# Designing a minibinder against GreA

The binder covers a mostly helical surface of the bacterial transcription elongation factor GreA, where nonpolar side chains lie among charged ones. It has 89 residues and meets this surface with its third helix.

Target: MVQAITKEGYNSIIERLDKYIAERHIIAEEIADARSKGDLSENAEYHAAKAKQEALERKIAELNYVISTSEVINISSINSDTVGFGATVHLFETEKKKNYIYKIVGPYEADVSKGLISIEANLAAELLGKK

Starting design: MSKAGALAALEAYFNALLAEAKAELDDPKDVEAFYDSATEIYKELKEDIADIESSKLIEDKLQVYMYKLDYVLFKLQAKNQKRKLDEMN

All structures and outcomes here are computed predictions, not measurements. Each step is made on, and compared with, the best design so far, called the working design. Replaced residues belong to the binder, and the residues they touch belong to the target.

## Step 1: S54D, K56E, L57Y

Problem: Lys56 lies against Arg35, while Ser54 and Leu57 have no lasting target contact. What would you expect from S54D, K56E and L57Y together?

Solution: Expect stronger binding; this becomes the working design. Glu56 forms a salt bridge with Arg35, Tyr57 rests on Ala32 and Ser36, and Asp54 stays free. Binder Lys61 also pairs with target Glu29. Better charge matching and added coverage plausibly help, though no single replacement can take the credit.

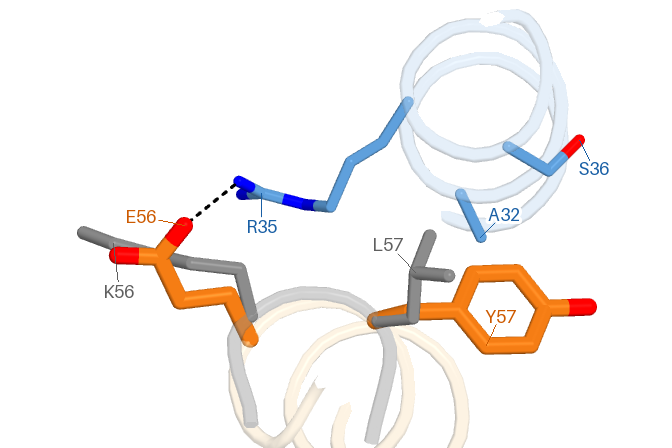
L57Y and K56E beside target Ala32, Arg35 and Ser36, with old side chains gray, new ones orange and target residues blue. Each close-up shows one of several predicted models, with close polar atoms joined by dashes; the discussion ignores those that don't recur across predictions.

## Step 2: K22E, S55E, Y57L

Problem: Tyr57 touches Ala32 and Ser36; Lys22 (first helix) and Ser55 make no contact. Keep or toss K22E, S55E and Y57L?

Solution: Toss; predicted binding worsens. Leu57 touches the same residues and neither glutamate reaches the target, but binder Lys61 loses its bridge to target Glu29. That loss may contribute, though which replacement causes it is unclear.

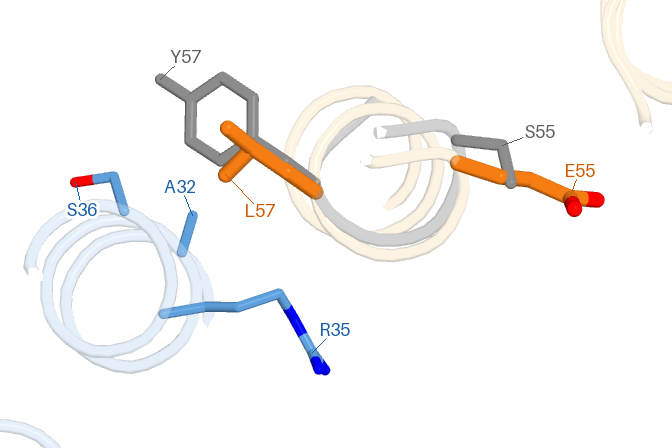
Y57L and S55E near target Ala32, Arg35 and Ser36.

## Step 3: F74Y

Problem: Phe74, midway along the third helix, nestles against Leu17, Asp18 and Ile21. Is F74Y beneficial, detrimental or neutral?

Solution: Detrimental, by prediction. Tyr74 keeps Asp18 and Ile21 but loses Leu17. The added hydroxyl probably suits this largely nonpolar patch poorly and shifts the ring.

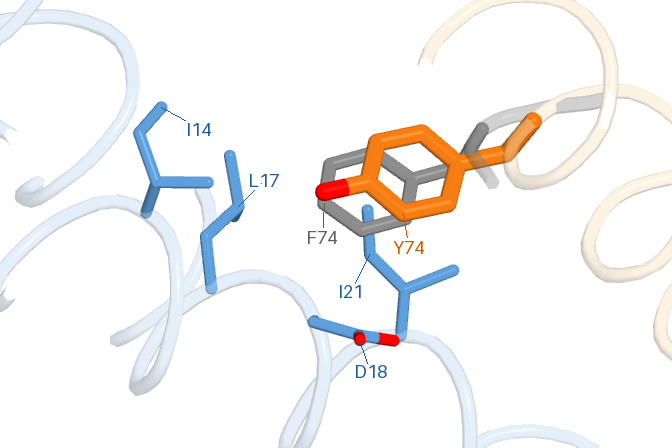
F74Y with target Ile14, Leu17, Asp18 and Ile21.

## Step 4: D60E

Problem: Asp60 touches Ala32 and forms a salt bridge with Arg35. Should D60E be considered a gain-of-binding variant?

Solution: No, the predicted effect is neutral, and Asp60 stays. Glu60 preserves both interactions, and binder Lys61 now touches target Ala32. The flexible arginine can apparently meet an acid of either length.

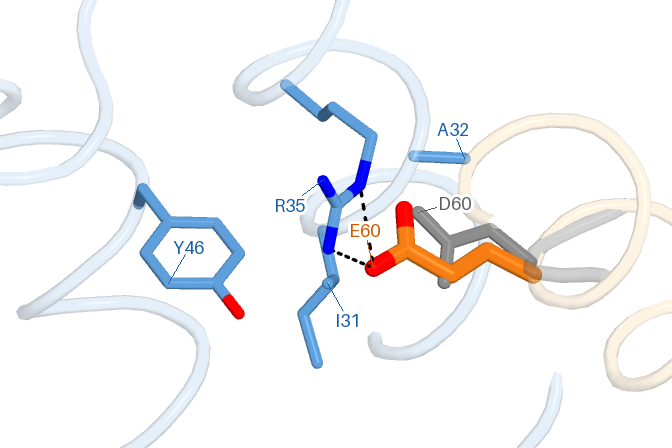
D60E with target Ile31, Ala32, Arg35 and Tyr46.

## Step 5: E56D, F74A, L85F

Problem: Glu56 pairs with Arg35, and Phe74 covers Leu17, Asp18 and Ile21. Near the helix end, Leu85 touches Tyr10 and Val72 and makes a backbone hydrogen bond with Lys7. Tighter or looser binding after E56D, F74A and L85F?

Solution: Far looser in the model. Asp56 keeps its bridge, but Ala74 and Phe85 lose contact, and binder Gln81 leaves target Tyr10. Alanine is probably too small for its patch, and phenylalanine may fit poorly at 85; their effects cannot be separated.

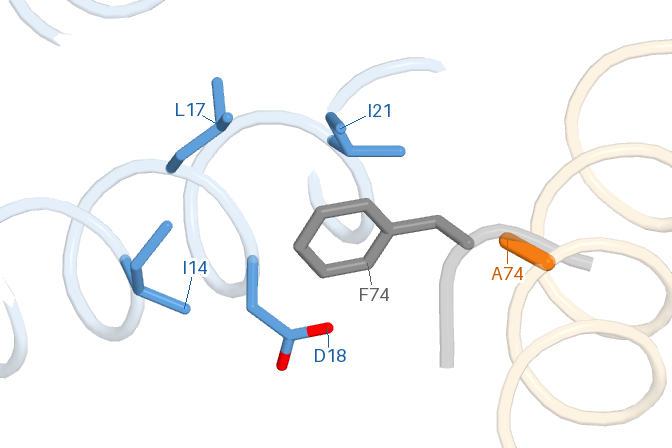
F74A with target Ile14, Leu17, Asp18 and Ile21.

## Step 6: Y71M, K75T, N89L

Problem: Tyr71 hydrogen-bonds to Asp18 and lies against Ile21 and Ala22. Lys75 pairs with Asp18, and the terminal Asn89 hydrogen-bonds to Asn74 and Ser76. Do Y71M, K75T and N89L compromise binding?

Solution: Yes, predicted binding suffers. Met71 touches Ile21, Ala22 and His25 but not Asp18. Thr75 offers Asp18 a hydrogen bond in place of the salt bridge, and Leu89 only grazes Lys7, Asn74 and Ser76. The combined loss of polar interactions is a likely cause.

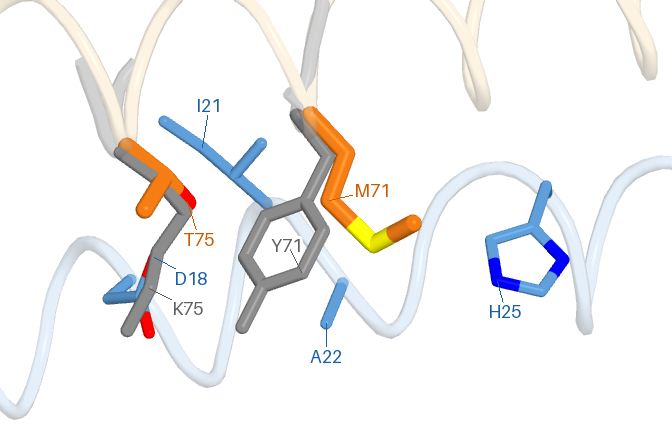
Y71M and K75T with target Asp18, Ile21, Ala22 and His25.

## Step 7: E56D

Problem: Glu56 forms a salt bridge with Arg35. What would you expect from E56D alone?

Solution: Expect roughly unchanged binding; Glu56 stays. The shorter acid still reaches Arg35, which suggests that the damage in step 5 comes from F74A, L85F or both.

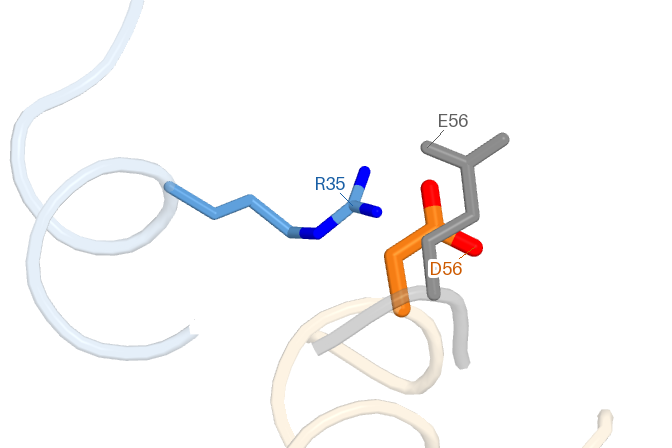
E56D beside target Arg35.

## Step 8: K29E, T39S, Q81M

Problem: Gln81 rests on Tyr10, while Lys29 and Thr39, in the second helix, make no contact. Keep or toss K29E, T39S and Q81M?

Solution: Either; predicted binding is about the same, so the working design stands. Met81 still rests on Tyr10, the other two remain free, and binder Leu85 settles against target Lys7. The tyrosine ring seems to accept either long side chain.

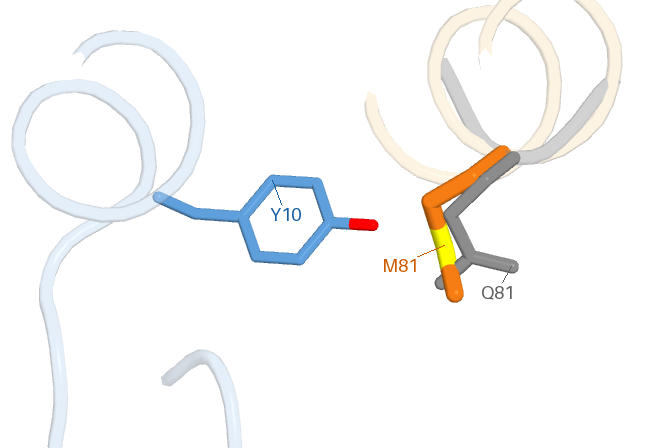
Q81M beside target Tyr10.

## Step 9: M88W

Problem: Met88, at the helix tip, makes a backbone hydrogen bond with Asn74. Which label fits M88W: beneficial, detrimental or neutral?

Solution: Neutral in the prediction, so Met88 stays. Trp88 spreads over Val72, Ile73 and Asn74 without the hydrogen bond, and binder Leu85 leans on target Lys7. The added packing may simply offset the lost bond.

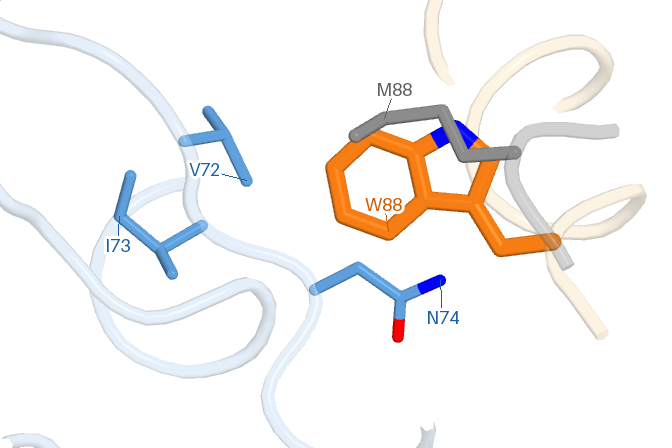
M88W with target Val72, Ile73 and Asn74.

## Step 10: F74K

Problem: Phe74 sits against Leu17, Asp18 and Ile21. Does F74K count as a gain-of-binding variant?

Solution: No, it is predicted to lose binding heavily. Lys74 abandons the patch and lies near the positive Arg24, with no bridge to Asp18. Binder Gln81 and Leu85 lose target Tyr10, and Leu85 also loses Val72. Lost packing and charge repulsion probably loosen this whole end of the helix.

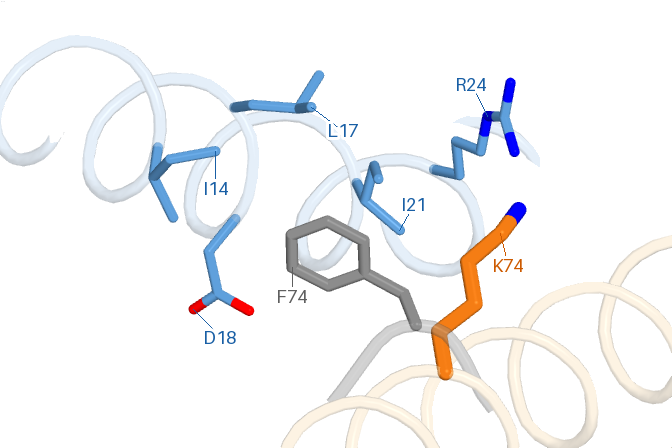
F74K with target Ile14, Leu17, Asp18, Ile21 and Arg24.

## Step 11: K29E

Problem: Binder Lys29 has no lasting target contact. Tighter or looser binding after K29E alone?

Solution: Neither, according to the model, and Lys29 stays. Glu29 makes no contact either, so the charge reversal is probably too remote to matter.

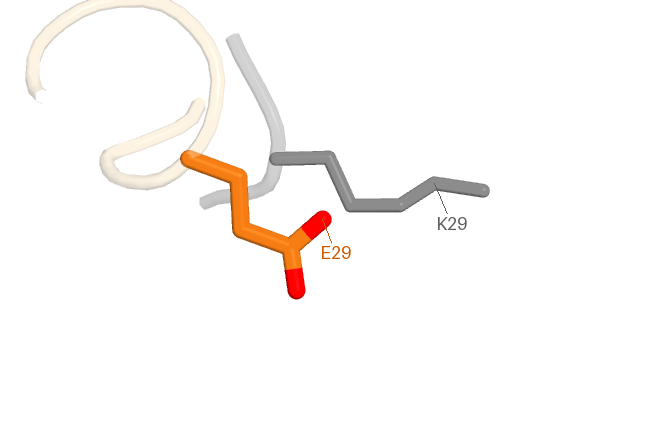
K29E, with no target residue close enough to draw.

## Step 12: I58R

Problem: Ile58, early in the third helix, does not engage the target. Does I58R compromise binding relative to the working design?

Solution: No, it is a predicted improvement and becomes the working design. Arg58 makes no lasting contact, and the only new neighbors are two like charges, binder Asp48 and target Glu29. The contacts do not explain the gain.

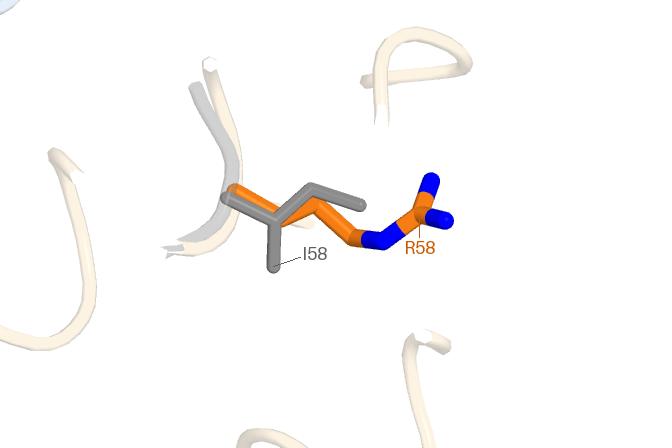
I58R, with no target residue near enough to show.

## Step 13: D60E, F74L, D86Y

Problem: Asp60 touches Ala32 and pairs with Arg35, Phe74 covers Leu17, Asp18 and Ile21, and Asp86 brushes Lys7. What would you expect from D60E, F74L and D86Y?

Solution: Expect much weaker binding. Leu74 holds only Ile21, and Tyr86 touches nothing. Glu60 adds Ile31 and a hydrogen bond to Tyr46, and binder Asp54, Tyr57 and Gln63 gain contacts. However, binder Lys61 and Asp70 lose their bridges to target Glu29 and Arg24. Since D60E alone is neutral in step 4, F74L is the likeliest cause, though it is not isolated.

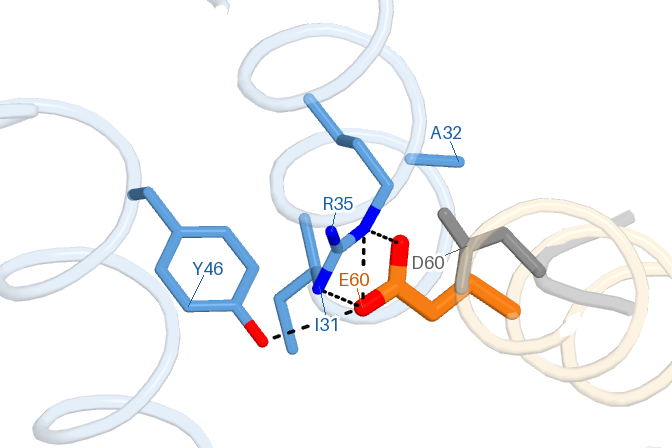
D60E among target Ile31, Ala32, Arg35 and Tyr46.

## Step 14: A8S

Problem: Ala8, in the first helix, makes no target contact. A8S: keep or toss?

Solution: Either. Predicted binding is essentially unaffected, and Ala8 stays. Ser8 is also off the interface, where so small a change probably matters little.

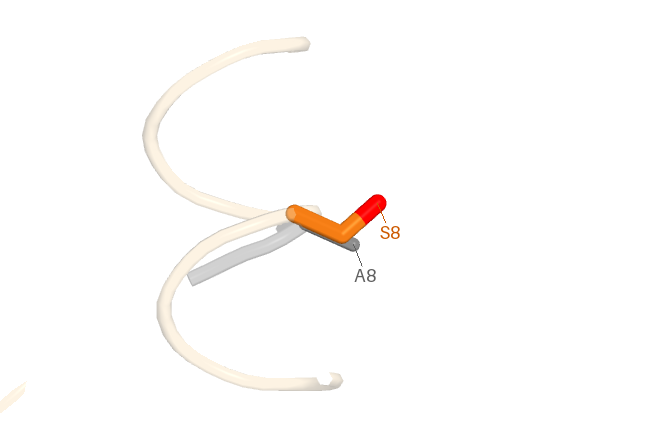
A8S, with no target residue within drawing range.

## Step 15: S37A, Y57L, R58L

Problem: Tyr57 touches Ala32 and Ser36; Ser37 (second helix) and Arg58 make no contact. Are S37A, Y57L and R58L together beneficial, detrimental or neutral?

Solution: Detrimental, as modelled. Leu57 keeps both partners and adds Arg35, while Ala37 and Leu58 stay free. Binder Lys61 trades its bridge to target Glu29 for contact with Ala32. Losing that bridge, or the benefit of Arg58, may be responsible.

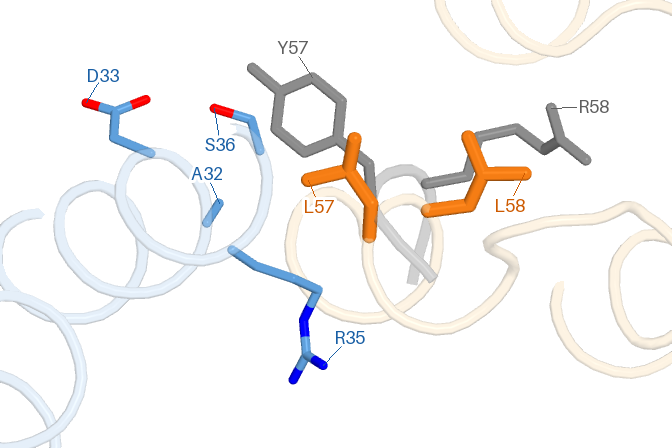
Y57L and R58L near target Ala32, Asp33, Arg35 and Ser36.

## Step 16: Y57F, D60Y, F74D

Problem: Tyr57 rests on Ala32 and Ser36, Asp60 pairs with Arg35, and Phe74 covers Leu17, Asp18 and Ile21. Should Y57F, D60Y and F74D be considered a gain of binding?

Solution: No, the predicted loss is large. The binder cannot be placed reliably, so its contacts are unknown. Plausibly, Tyr60 forfeits the salt bridge while Asp74 brings a charge to a nonpolar patch beside the acidic Asp18.

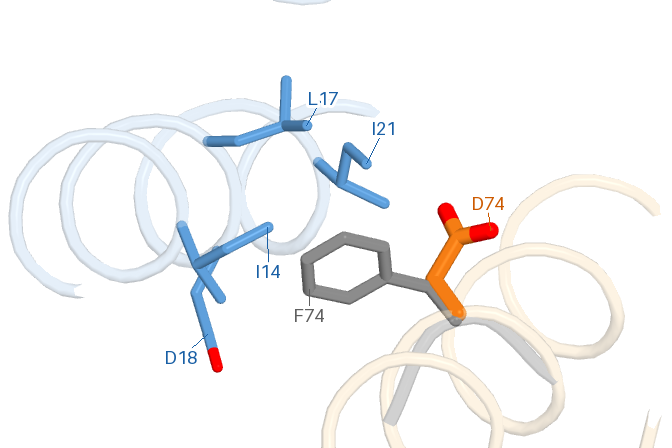
F74D, overlaid on the working design's pose, with target Ile14, Leu17, Asp18 and Ile21.

## Step 17: F74N

Problem: Phe74 lies against Leu17, Asp18 and Ile21. Tighter or looser binding after F74N?

Solution: Looser, by prediction. Asn74 touches Ile21 and hydrogen-bonds to Asp18 but misses Leu17, while binder Tyr71 and Lys75 both lose Asp18. The new bond apparently cannot repay the lost ring and the disturbed neighbors.

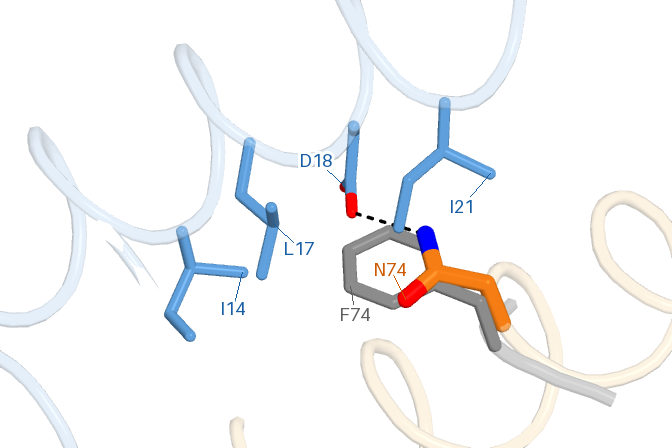
F74N with target Ile14, Leu17, Asp18 and Ile21.

## Step 18: Y57L

Problem: Tyr57 touches Ala32 and Ser36. Does Y57L alone compromise binding?

Solution: No, it roughly matches the working design in predicted binding, and Tyr57 stays. Leu57 keeps Ala32 and exchanges Ser36 for Arg35. The ring thus seems dispensable, and the losses in steps 2 and 15 probably involve the accompanying replacements.

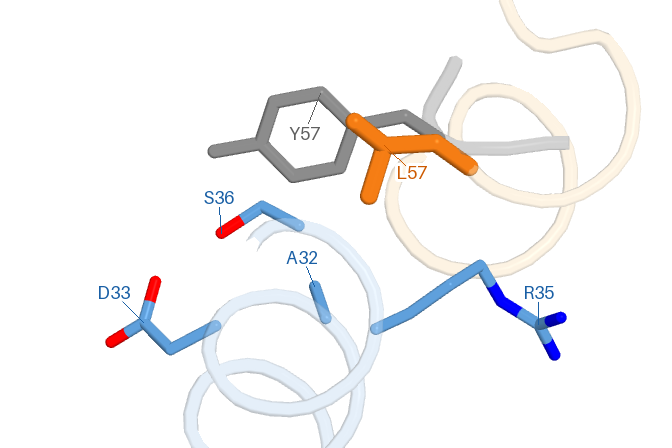
Y57L with target Ala32, Asp33, Arg35 and Ser36.

## The final design

The best design carries S54D, K56E, L57Y and I58R. Its interface is confidently modelled, and it is predicted to bind better than the start.

Final design: MSKAGALAALEAYFNALLAEAKAELDDPKDVEAFYDSATEIYKELKEDIADIEDSEYREDKLQVYMYKLDYVLFKLQAKNQKRKLDEMN

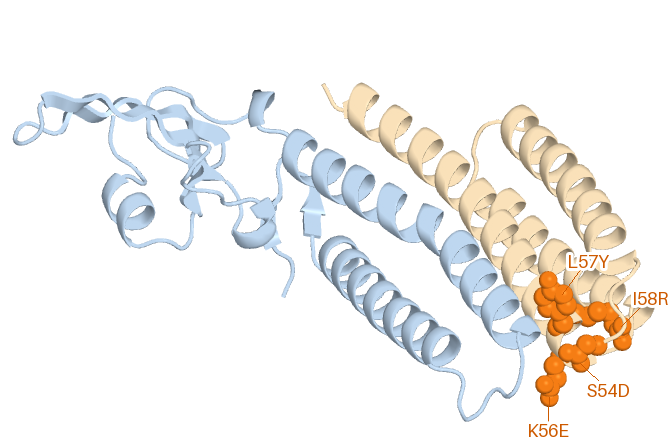
The final complex, with the target pale blue, the binder pale orange and the side chains that differ from the start as orange spheres.

## What GreA wants from a binder

Above all, the predictions favor phenylalanine at binder position 74, against target Leu17 and Ile21. Every variant that replaces it fares worse, including the single replacements by tyrosine, asparagine and lysine. Beside it, they favor keeping Tyr71 and Lys75 as partners for target Asp18, and farther along, Leu85 against target Tyr10 and Val72, though these are only tested in combinations.

The favored design also matches charges: binder Asp60 meets target Arg35, Lys61 meets Glu29, and Asp70 meets Arg24. Binder Val64, Tyr67 and Lys68, never varied, cover the target helix from Arg24 to Glu29. Either acid serves at binder positions 56 and 60, although Glu56 has no lasting contact in the final model. Positions 57, 81 and 88 tolerate the alternatives tyrosine or leucine, glutamine or methionine, and methionine or tryptophan, respectively. Arginine is favored at 58 for reasons the contacts do not reveal.

The predictions argue against small, polar or charged side chains at binder position 74, and against trading established salt bridges for extra contacts elsewhere.